The binder covered an alanine-rich helical face of an NADPH-dependent FMN reductase from Pseudomonadota, along with neighboring loops and a spot near the N-terminus. Small side chains dominate this surface, with charged residues around its edges.

Target sequence: MDLAALDDIPLYNADLDGDSPPASVAQLKAAIAGADGLVICSPEYNYGIPGVLKNAIDWASRPGFASPLKGKPALIMTASPGTAGGVRAQAQIRDALAATLARPLVRQHIAIAGVASRMQDGRLTDAPTLDFIRAGLADLIEEIRWLRTARPQQA

Starting nanobody (VHH): QVQLQESGGGLEQAGDSLRLSCAASGLTLSTRGNGWFRQAPGKEREFVAYITRNNRFTYYTNSVKGRFTISRDNAKNTVYLQMNSLKPEDTAVYYCARYKGYTFSEDPSDIDYWGQGTQVTVSS

Folding the sequences together gives this model.
């Protein structure tokens, strides 16, 4: 599993979206293109996703309808300190991914309420929450395997 | 024991073409990204080209874009660099590289295996 840093990706600008995109954008696209599937972890801020995540999706969705996101299976996890667990961020991510022709997993949403009480030393420690996340990851792996048998040819 | 072995280097004239090969043993190249770096005398080792583990994405440094093509033949466990329209500025030792991670990087510290290098010399 490879982690993608989003903080050094410049704001999307069509003037930068050409033959020589910023290096951080090329790195993000290469990571997505080379991956079998994505795990998107997001808090919910102001009823939505952080600007850095939306910005990464905007860049990764280029070129339109032929981007590295096209056909990519994705597991979405959200969290909030409140009782809802980021259900609005869930909706935003799913809409954005649908527009990019990605394949967000159809399953019970991983929306973690009260996330602060489930953490210790910056790590998620709640065993039922970890078991639920592991089930989501297993579903992602199964979806990846299924897609390989359904479309075996490579670009 | 892991080995990356480059071949195909040599002396060429400006405008000529050359194909470098890098055969791997002890690992499967398609499990990570692969790249080519080069080092001119007195300079730092610099990124040239990258290919993803699944051949779906390639990336090139600006000075070689449109002239060089990276590819990988999984059956032969070999990565290639096709070098067209060679320039004297392309003179360097060329190293094939296997990345630690799953994405492109121009930083040599992100490489876990290097080849021994092959010399390419381009005269004007």
């Amino acid at each position: 599993m490879d982690l993608a840093a989003l903080d050094d990706i410049p704001l999307y600008n069509a003037d930068l979206d050409g033959d020589s995109p910023p290096a951080s954008v090329a790195q993000l696209k290469a990571a997505i293109a080379g991956a079998d599937g994505l795990v998107i972890c997001s808090p919910e801020y102001n009823y939505g996703i952080p600007g850095v995540l939306k910005n990464a999706i905007d860049w990764a969705s280029r070129p339109g309808f032929a981007s590295p996101l096209k056909g990519k299976p994705a597991l979405i996890m959200t969290a909030s300190p409140g009782t809802a667990g980021g259900v609005r961020a869930q909706a935003q991510i799913r809409d954005a991914l649908a527009a990019t022709l990605a394949r967000p997993l159809v399953r019970q949403h991983i929306a973690i309420a009260g996330v602060a009480s489930r953490m210790q030393d910056g790590r998620l420690t709640d065993a039922p929450t970890l078991d639920f996340i592991r089930a989501g990851l297993a579903d992602l792996i199964e979806e990846i395997r299924w897609l390989r048998t359904a479309r075996p040819q490579q670009a | 024991q892991v080995q990356l072995q480059e071949s195909g280097g040599g002396l060429e004239q400006a405008g000529d073409s050359l194909r470098l090969s890098c055969a791997a043993s002890g690992l499967t190249l398609s499990t990570r990204g692969n790249g080519w770096f080069r080092q001119a005398p007195g300079k730092e080792r610099e990124f040239v080209a990258y290919i993803t583990r699944n051949n779906r994405f390639t990336y090139y440094t600006n000075s070689v874009k449109g002239r060089f093509t990276i590819s990988r033949d999984n059956a032969k466990n070999t990565v290639y660099l096709q070098m067209n329209s060679l320039k004297p500025e392309d003179t360097a030792v060329y190293y094939c590289a296997r990345y630690k991670g799953y994405t492109f990087s121009e930083d040599p510290s992100d490489i876990d295996y290097w080849g021994q290098g092959t010399q390419v010399t381009v005269s004007s």

All structures and binding effects here were computed, not measured. Numbering runs sequentially along each chain, not by an antibody scheme.

In the starting model, the binder's CDR2 lay along target residues A26 to D36. Its CDR3 met the same helix at Q27 and A31 and reached target D2, while framework K65 hydrogen-bonded to the backbone of target D19. Each design was made from, and compared with, the best design so far.

## Design 1: R53L, N54D, Y59F

Incorporating R53L, N54D and Y59F was predicted to reduce affinity sharply, leaving no reliable binding pose. Binder R53 had formed a salt bridge with target D36 and a hydrogen bond to the G34 backbone, N54 had bonded to the A33 backbone, and Y59 had rested on A26. Leucine cannot make that salt bridge, and aspartate brings negative charge toward D36, so the two may have compounded each other.

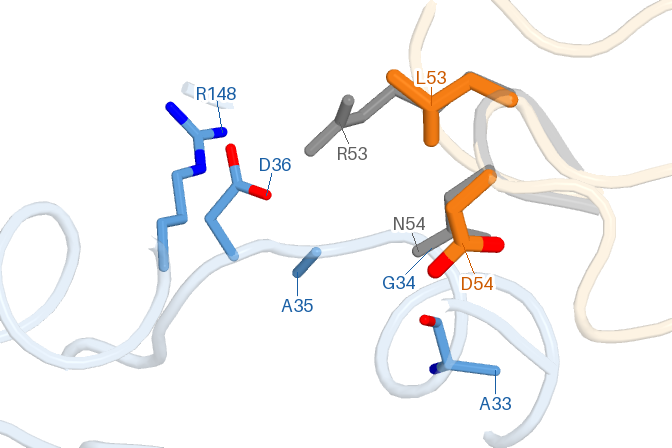
R53L and N54D overlaid on the earlier pose near target A33, G34 and D36, with old side chains gray, new ones orange and target residues blue. These views use one predicted model apiece and draw its polar contacts as dashes; some don't hold up in repeat predictions, and the text doesn't count them.

## Design 2: T103R, F104Y

T103R and F104Y in CDR3 strongly disfavored predicted binding, and the model could not place the nanobody with confidence. Binder T103 had sat against target A31, hydrogen-bonding to the backbone of Q27 and A31, while F104 covered A26 and Q27. Arginine was probably too long for threonine's close fit, though tyrosine's added hydroxyl may also have mattered.

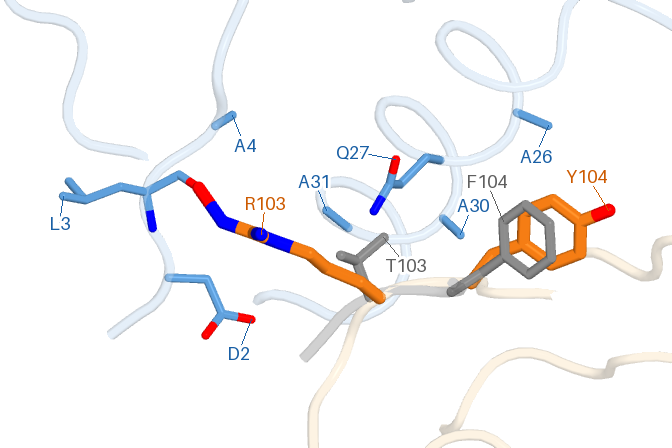
T103R and F104Y beside target A26, Q27, A30 and A31.

## Design 3: Y59D, Y102K, T103Y

The Y59D, Y102K and T103Y changes seemed to hurt badly in the model, which found no dependable pose. The binder lost the rings that had lain on target A26 and D2, and a bulky ring replaced threonine against the helix. Lysine could in principle pair with D2, but any such benefit did not rescue this combination.

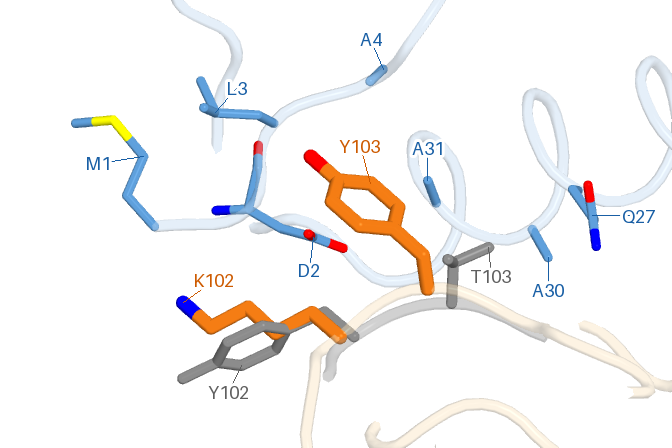
T103Y and Y102K overlaid on the earlier pose near target D2, Q27 and A31.

## Design 4: T52Y, N54Y, S105H

Incorporating T52Y, N54Y and S105H was expected to lower affinity greatly, and the pose became uncertain. Binder T52 had touched target A30 and N54 had bonded to the A33 backbone, whereas S105 only grazed Q27. Two tyrosines may have crowded a place where compact residues let CDR2 approach the helix.

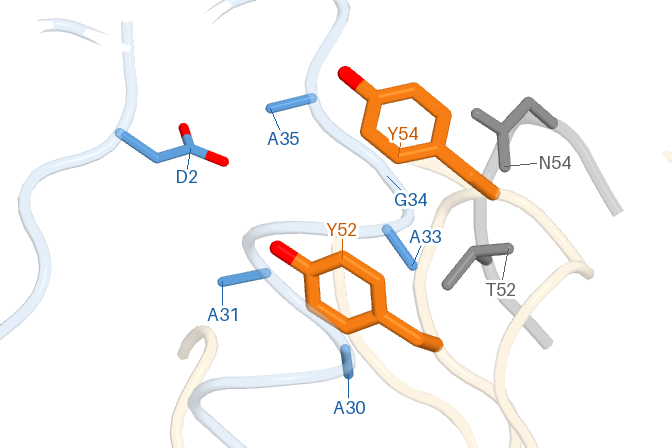
T52Y and N54Y near target A30, A33 and G34.

## Design 5: F57Y, Y102M

F57Y and Y102M favored predicted binding, and this became the best design so far. Binder Y57 kept phenylalanine's packing on target K29, A30 and A33. In CDR3, M102 still lay against target D2 and gained a backbone hydrogen bond to it, although T103 lost its bond to the A31 backbone. Flexible methionine may have let the loop settle better beside D2, but the two changes were not separated. Both were carried forward.

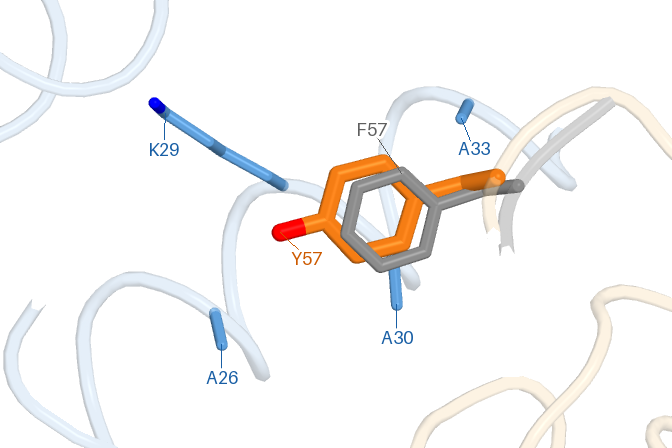
F57Y against target A26, K29, A30 and A33.

## Design 6: N54R, R56D, M102R

The N54R, R56D and M102R changes seemed to do serious harm to modelled binding, with no trustworthy pose remaining. Binder R56 had been near the like-charged target K72, so aspartate looked reasonable there, as did arginine near target D2. However, N54 had bonded to the A33 backbone and packed against target G34. A long arginine may not have fitted that spot, whatever the charges offered elsewhere.

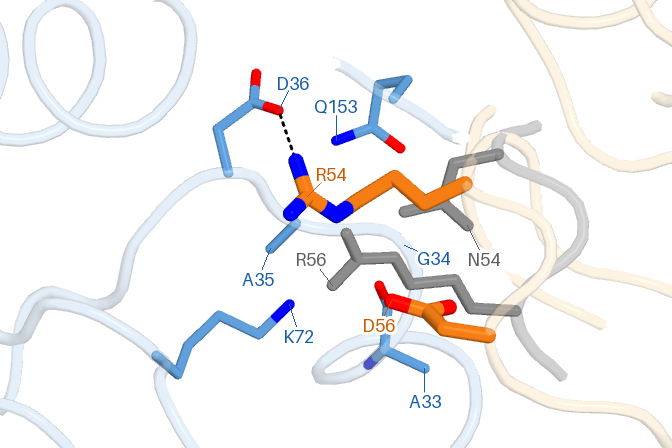
N54R and R56D near target A33, G34, D36 and K72.

## Design 7: R53N, R56G, S105R

Incorporating R53N, R56G and S105R was predicted to reduce affinity, though the nanobody stayed docked. Binder N53 kept the hydrogen bond to the target G34 backbone and packed on that residue, but the D36 salt bridge was gone. G56 only brushed target A33, Y57 lost its packing there, and R105 hardly reached Q27. Removing the like-charge pairings with target R148 and K72 apparently did not cover these losses.

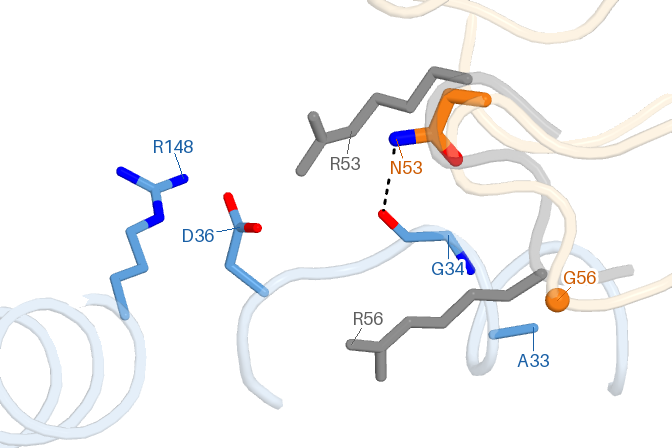
R53N and R56G near target A33, G34, D36 and R148.

## Design 8: R56N, F104P

R56N and F104P heavily disfavored binding in the prediction, which gave no convincing pose. Binder F104 had spread over target A26, Q27 and A30 and made a backbone hydrogen bond to Q27. Proline removes the ring, lacks a backbone NH and constrains the loop. That seemed a likelier cause than replacing R56, whose notable feature was its closeness to target K72.

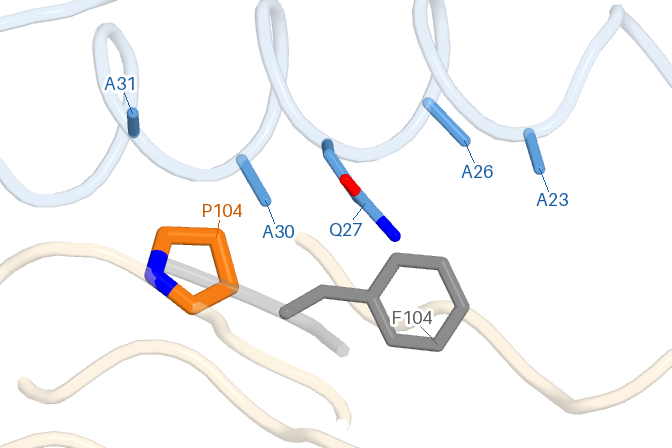
F104P beside target A26, Q27 and A30.

## Design 9: Y57R, T103L, F104W

The Y57R, T103L and F104W changes seemed very damaging, and no reliable complex was predicted. All three binder positions had pressed on the target helix: Y57 on K29, A30 and A33, T103 on A31, and F104 on A26, Q27 and A30. Arginine put positive charge near K29, leucine removed threonine's hydroxyl, and tryptophan demanded more room. Any of these could have been responsible.

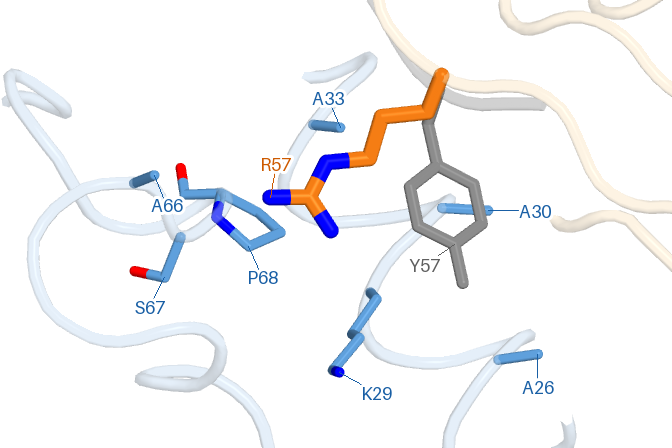
Y57R overlaid on the earlier pose near target K29, A30 and A33.

## Design 10: Y57V, F104S

Incorporating Y57V and F104S was computed to weaken binding severely, leaving the pose unresolved. Both changes removed binder rings from the helix around target A30. Alanines offer little protruding surface, so the binder probably needed broad side chains to cover them, and valine and serine have much less reach.

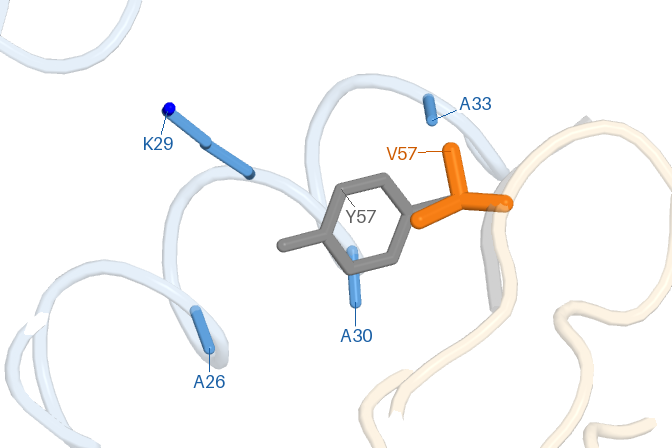
Y57V overlaid on the earlier pose near target A26, K29, A30 and A33.

## Design 11: R56F, M102Y, S105A

R56F, M102Y and S105A disfavored predicted binding, although a pose was retained. Binder F56 gained packing on target A33, S67 and P68, while A105 skimmed Q27 as serine had. The restored Y102 lost the backbone hydrogen bond to target D2 and made only glancing contact with D2, A30 and A31. Together with design 5, this suggested that methionine suited position 102 better than tyrosine.

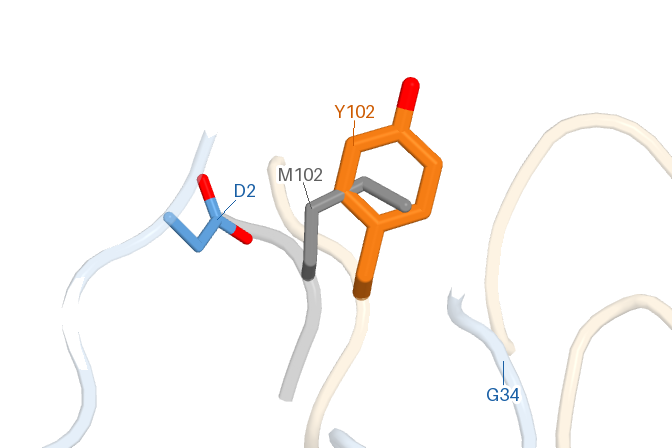
M102Y near target D2 and G34.

## Design 12: R53H, Y59I, F104W

The R53H, Y59I and F104W changes seemed to hurt greatly, and the model settled on no clear pose. Histidine is shorter than the binder's R53 and mostly neutral, making it a poor partner for target D36. The other changes reshaped the two binder rings that shared target A26, shrinking one to a branched chain and enlarging the other.

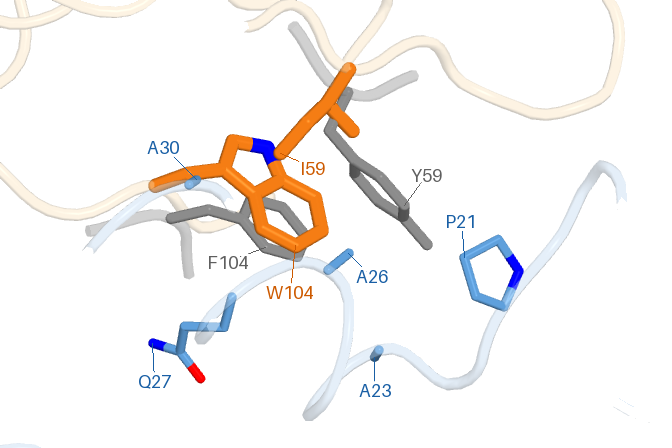
F104W and Y59I around target A23, A26, Q27 and A30.

## Design 13: R53K, T103K

Incorporating R53K and T103K was predicted to cut affinity steeply, with no credible pose. Lysine kept the charge of binder R53, but may not have reached both target D36 and the G34 backbone. At binder position 103, a long charged chain replaced the threonine that had bonded to the Q27 backbone and touched A31. This echoed the earlier designs with larger residues there, so R53K alone could not be judged.

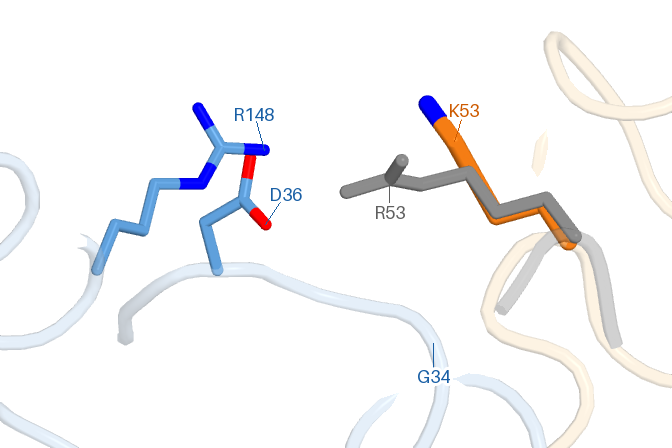
R53K overlaid on the earlier pose near target G34, D36 and R148.

## Design 14: R53N, N54Y, Y57I

R53N, N54Y and Y57I in CDR2 strongly disfavored modelled binding, and the docking became unreliable. R53N had been compatible with a pose in design 7, which pointed toward the other changes or their combination. Tyrosine may have crowded the binder's N54 site at target A33 and G34, while isoleucine lacked the flat face that Y57 had laid on the helix.

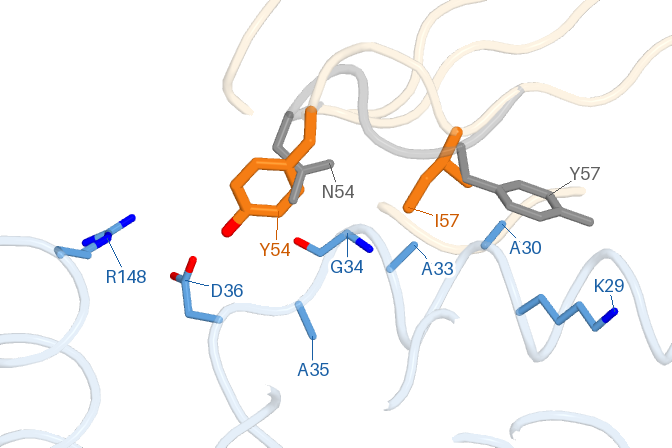
Y57I and N54Y overlaid on the earlier pose near target K29, A30, A33 and G34.

## Design 15: Y50F, G101K, S105T

The Y50F, G101K and S105T changes seemed to help predicted binding, giving a new best design so far. Binder F50 packed on target A30, which tyrosine had only grazed, and T103 also gained contact with A30. K101 lay against target D2 where glycine had scarcely reached, although no salt bridge appeared, and T105 remained marginal at Q27. Binder Y57 lost its packing on A33, and F104 its backbone bond to Q27. Better coverage of A30 and D2 plausibly outweighed those losses. All three changes were carried forward.

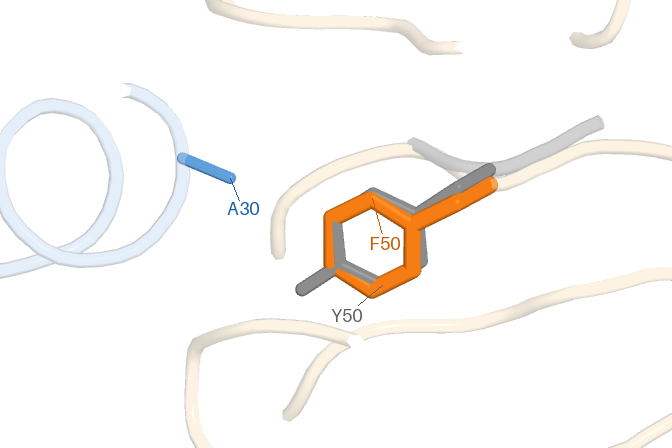
Y50F beside target A30.

## Design 16: R53L, F104V

Incorporating R53L and F104V was expected to reduce affinity drastically, and no firm pose emerged. Leucine again removed the binder's charged partner for target D36, while valine could cover little of the A26, Q27 and A30 patch beneath F104. Keeping position 104 hydrophobic was not enough in this pairing.

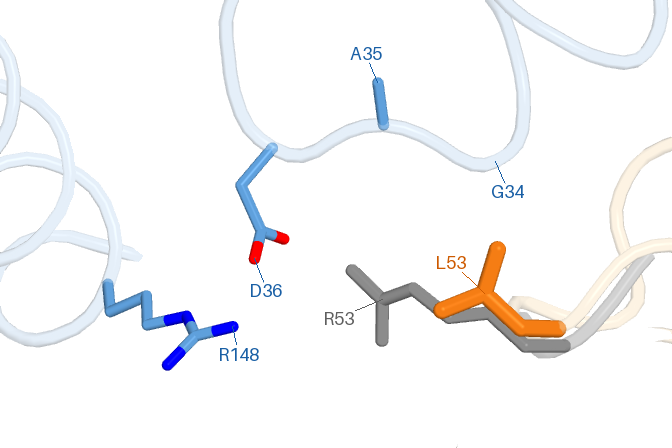
R53L overlaid on the earlier pose near target G34, D36 and R148.

## Design 17: F50W, R56K, T105V

F50W, R56K and T105V strongly disfavored predicted binding, even though a pose survived. Binder W50 still packed on target A30, V105 still brushed Q27, and K56 lost only arginine's faint touch on A33. These contacts did not explain so large a drop.

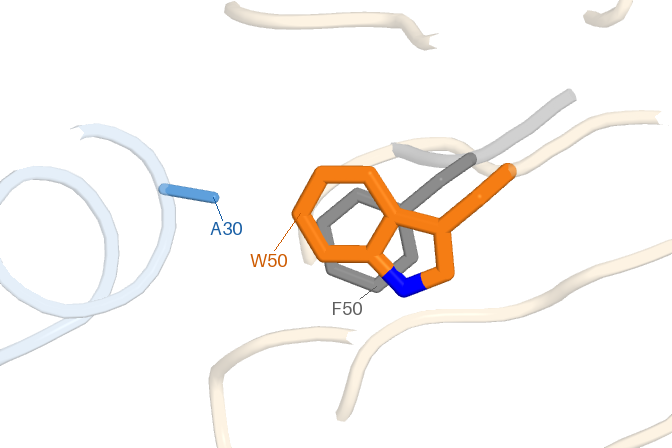
F50W beside target A30.

## Design 18: T52R, Y59R

The T52R and Y59R changes seemed to hurt severely in the model, leaving no believable pose. Binder T52 had fitted against target A30 and G34, and Y59 against A26. Those residues offer arginine no countercharge, and nearby target K29 may have added repulsion.

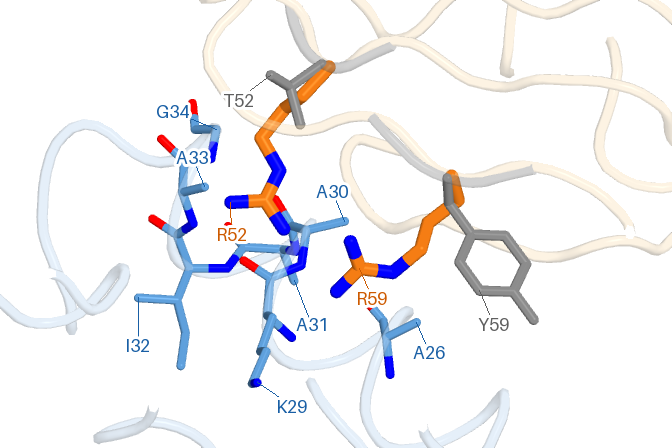
T52R and Y59R overlaid on the earlier pose near target A26, K29, A30 and G34.

## What this target wants from a binder

Design 15 was the best overall, carrying Y50F, F57Y, G101K, Y102M and S105T. It was predicted to bind far better than the starting nanobody, with moderate confidence in the modelled interface.

Final sequence: QVQLQESGGGLEQAGDSLRLSCAASGLTLSTRGNGWFRQAPGKEREFVAFITRNNRYTYYTNSVKGRFTISRDNAKNTVYLQMNSLKPEDTAVYYCARYKKMTFTEDPSDIDYWGQGTQVTVSS

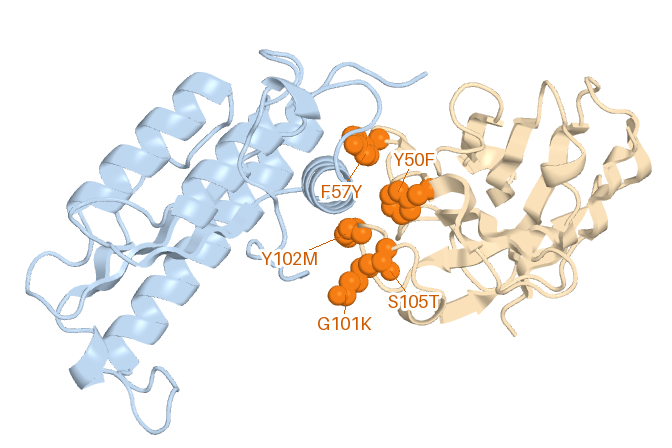
The final complex, with the target pale blue, the binder pale orange and side chains that differ from the start shown as orange spheres.

Because changes always came in groups, preferences at single positions remain inferences. The predictions favored covering target A26 to A30 with aromatic rings: phenylalanine at binder positions 50 and 104, and tyrosine at 57 and 59. They favored compact polar residues where the binder came close to the helix, with T52 at A30 and G34, N54 bonding to the A33 backbone, and T103 bonding to the Q27 backbone.

At the edges, the predictions favored binder R53 pairing with target D36 despite nearby R148, and K101 and M102 meeting target D2. Framework K65, never varied, bonded to target D19 and S20. Binder positions 56 and 105 contributed little direct contact.

The predictions argued against bulky or charged replacements at binder positions 52, 54 and 103, and against losing the rings at 57, 59 and 104. Bigger rings were no safer, since every design with tryptophan at 50 or 104 fared much worse. The favored binder covered the small alanines closely and kept its charges at the rim.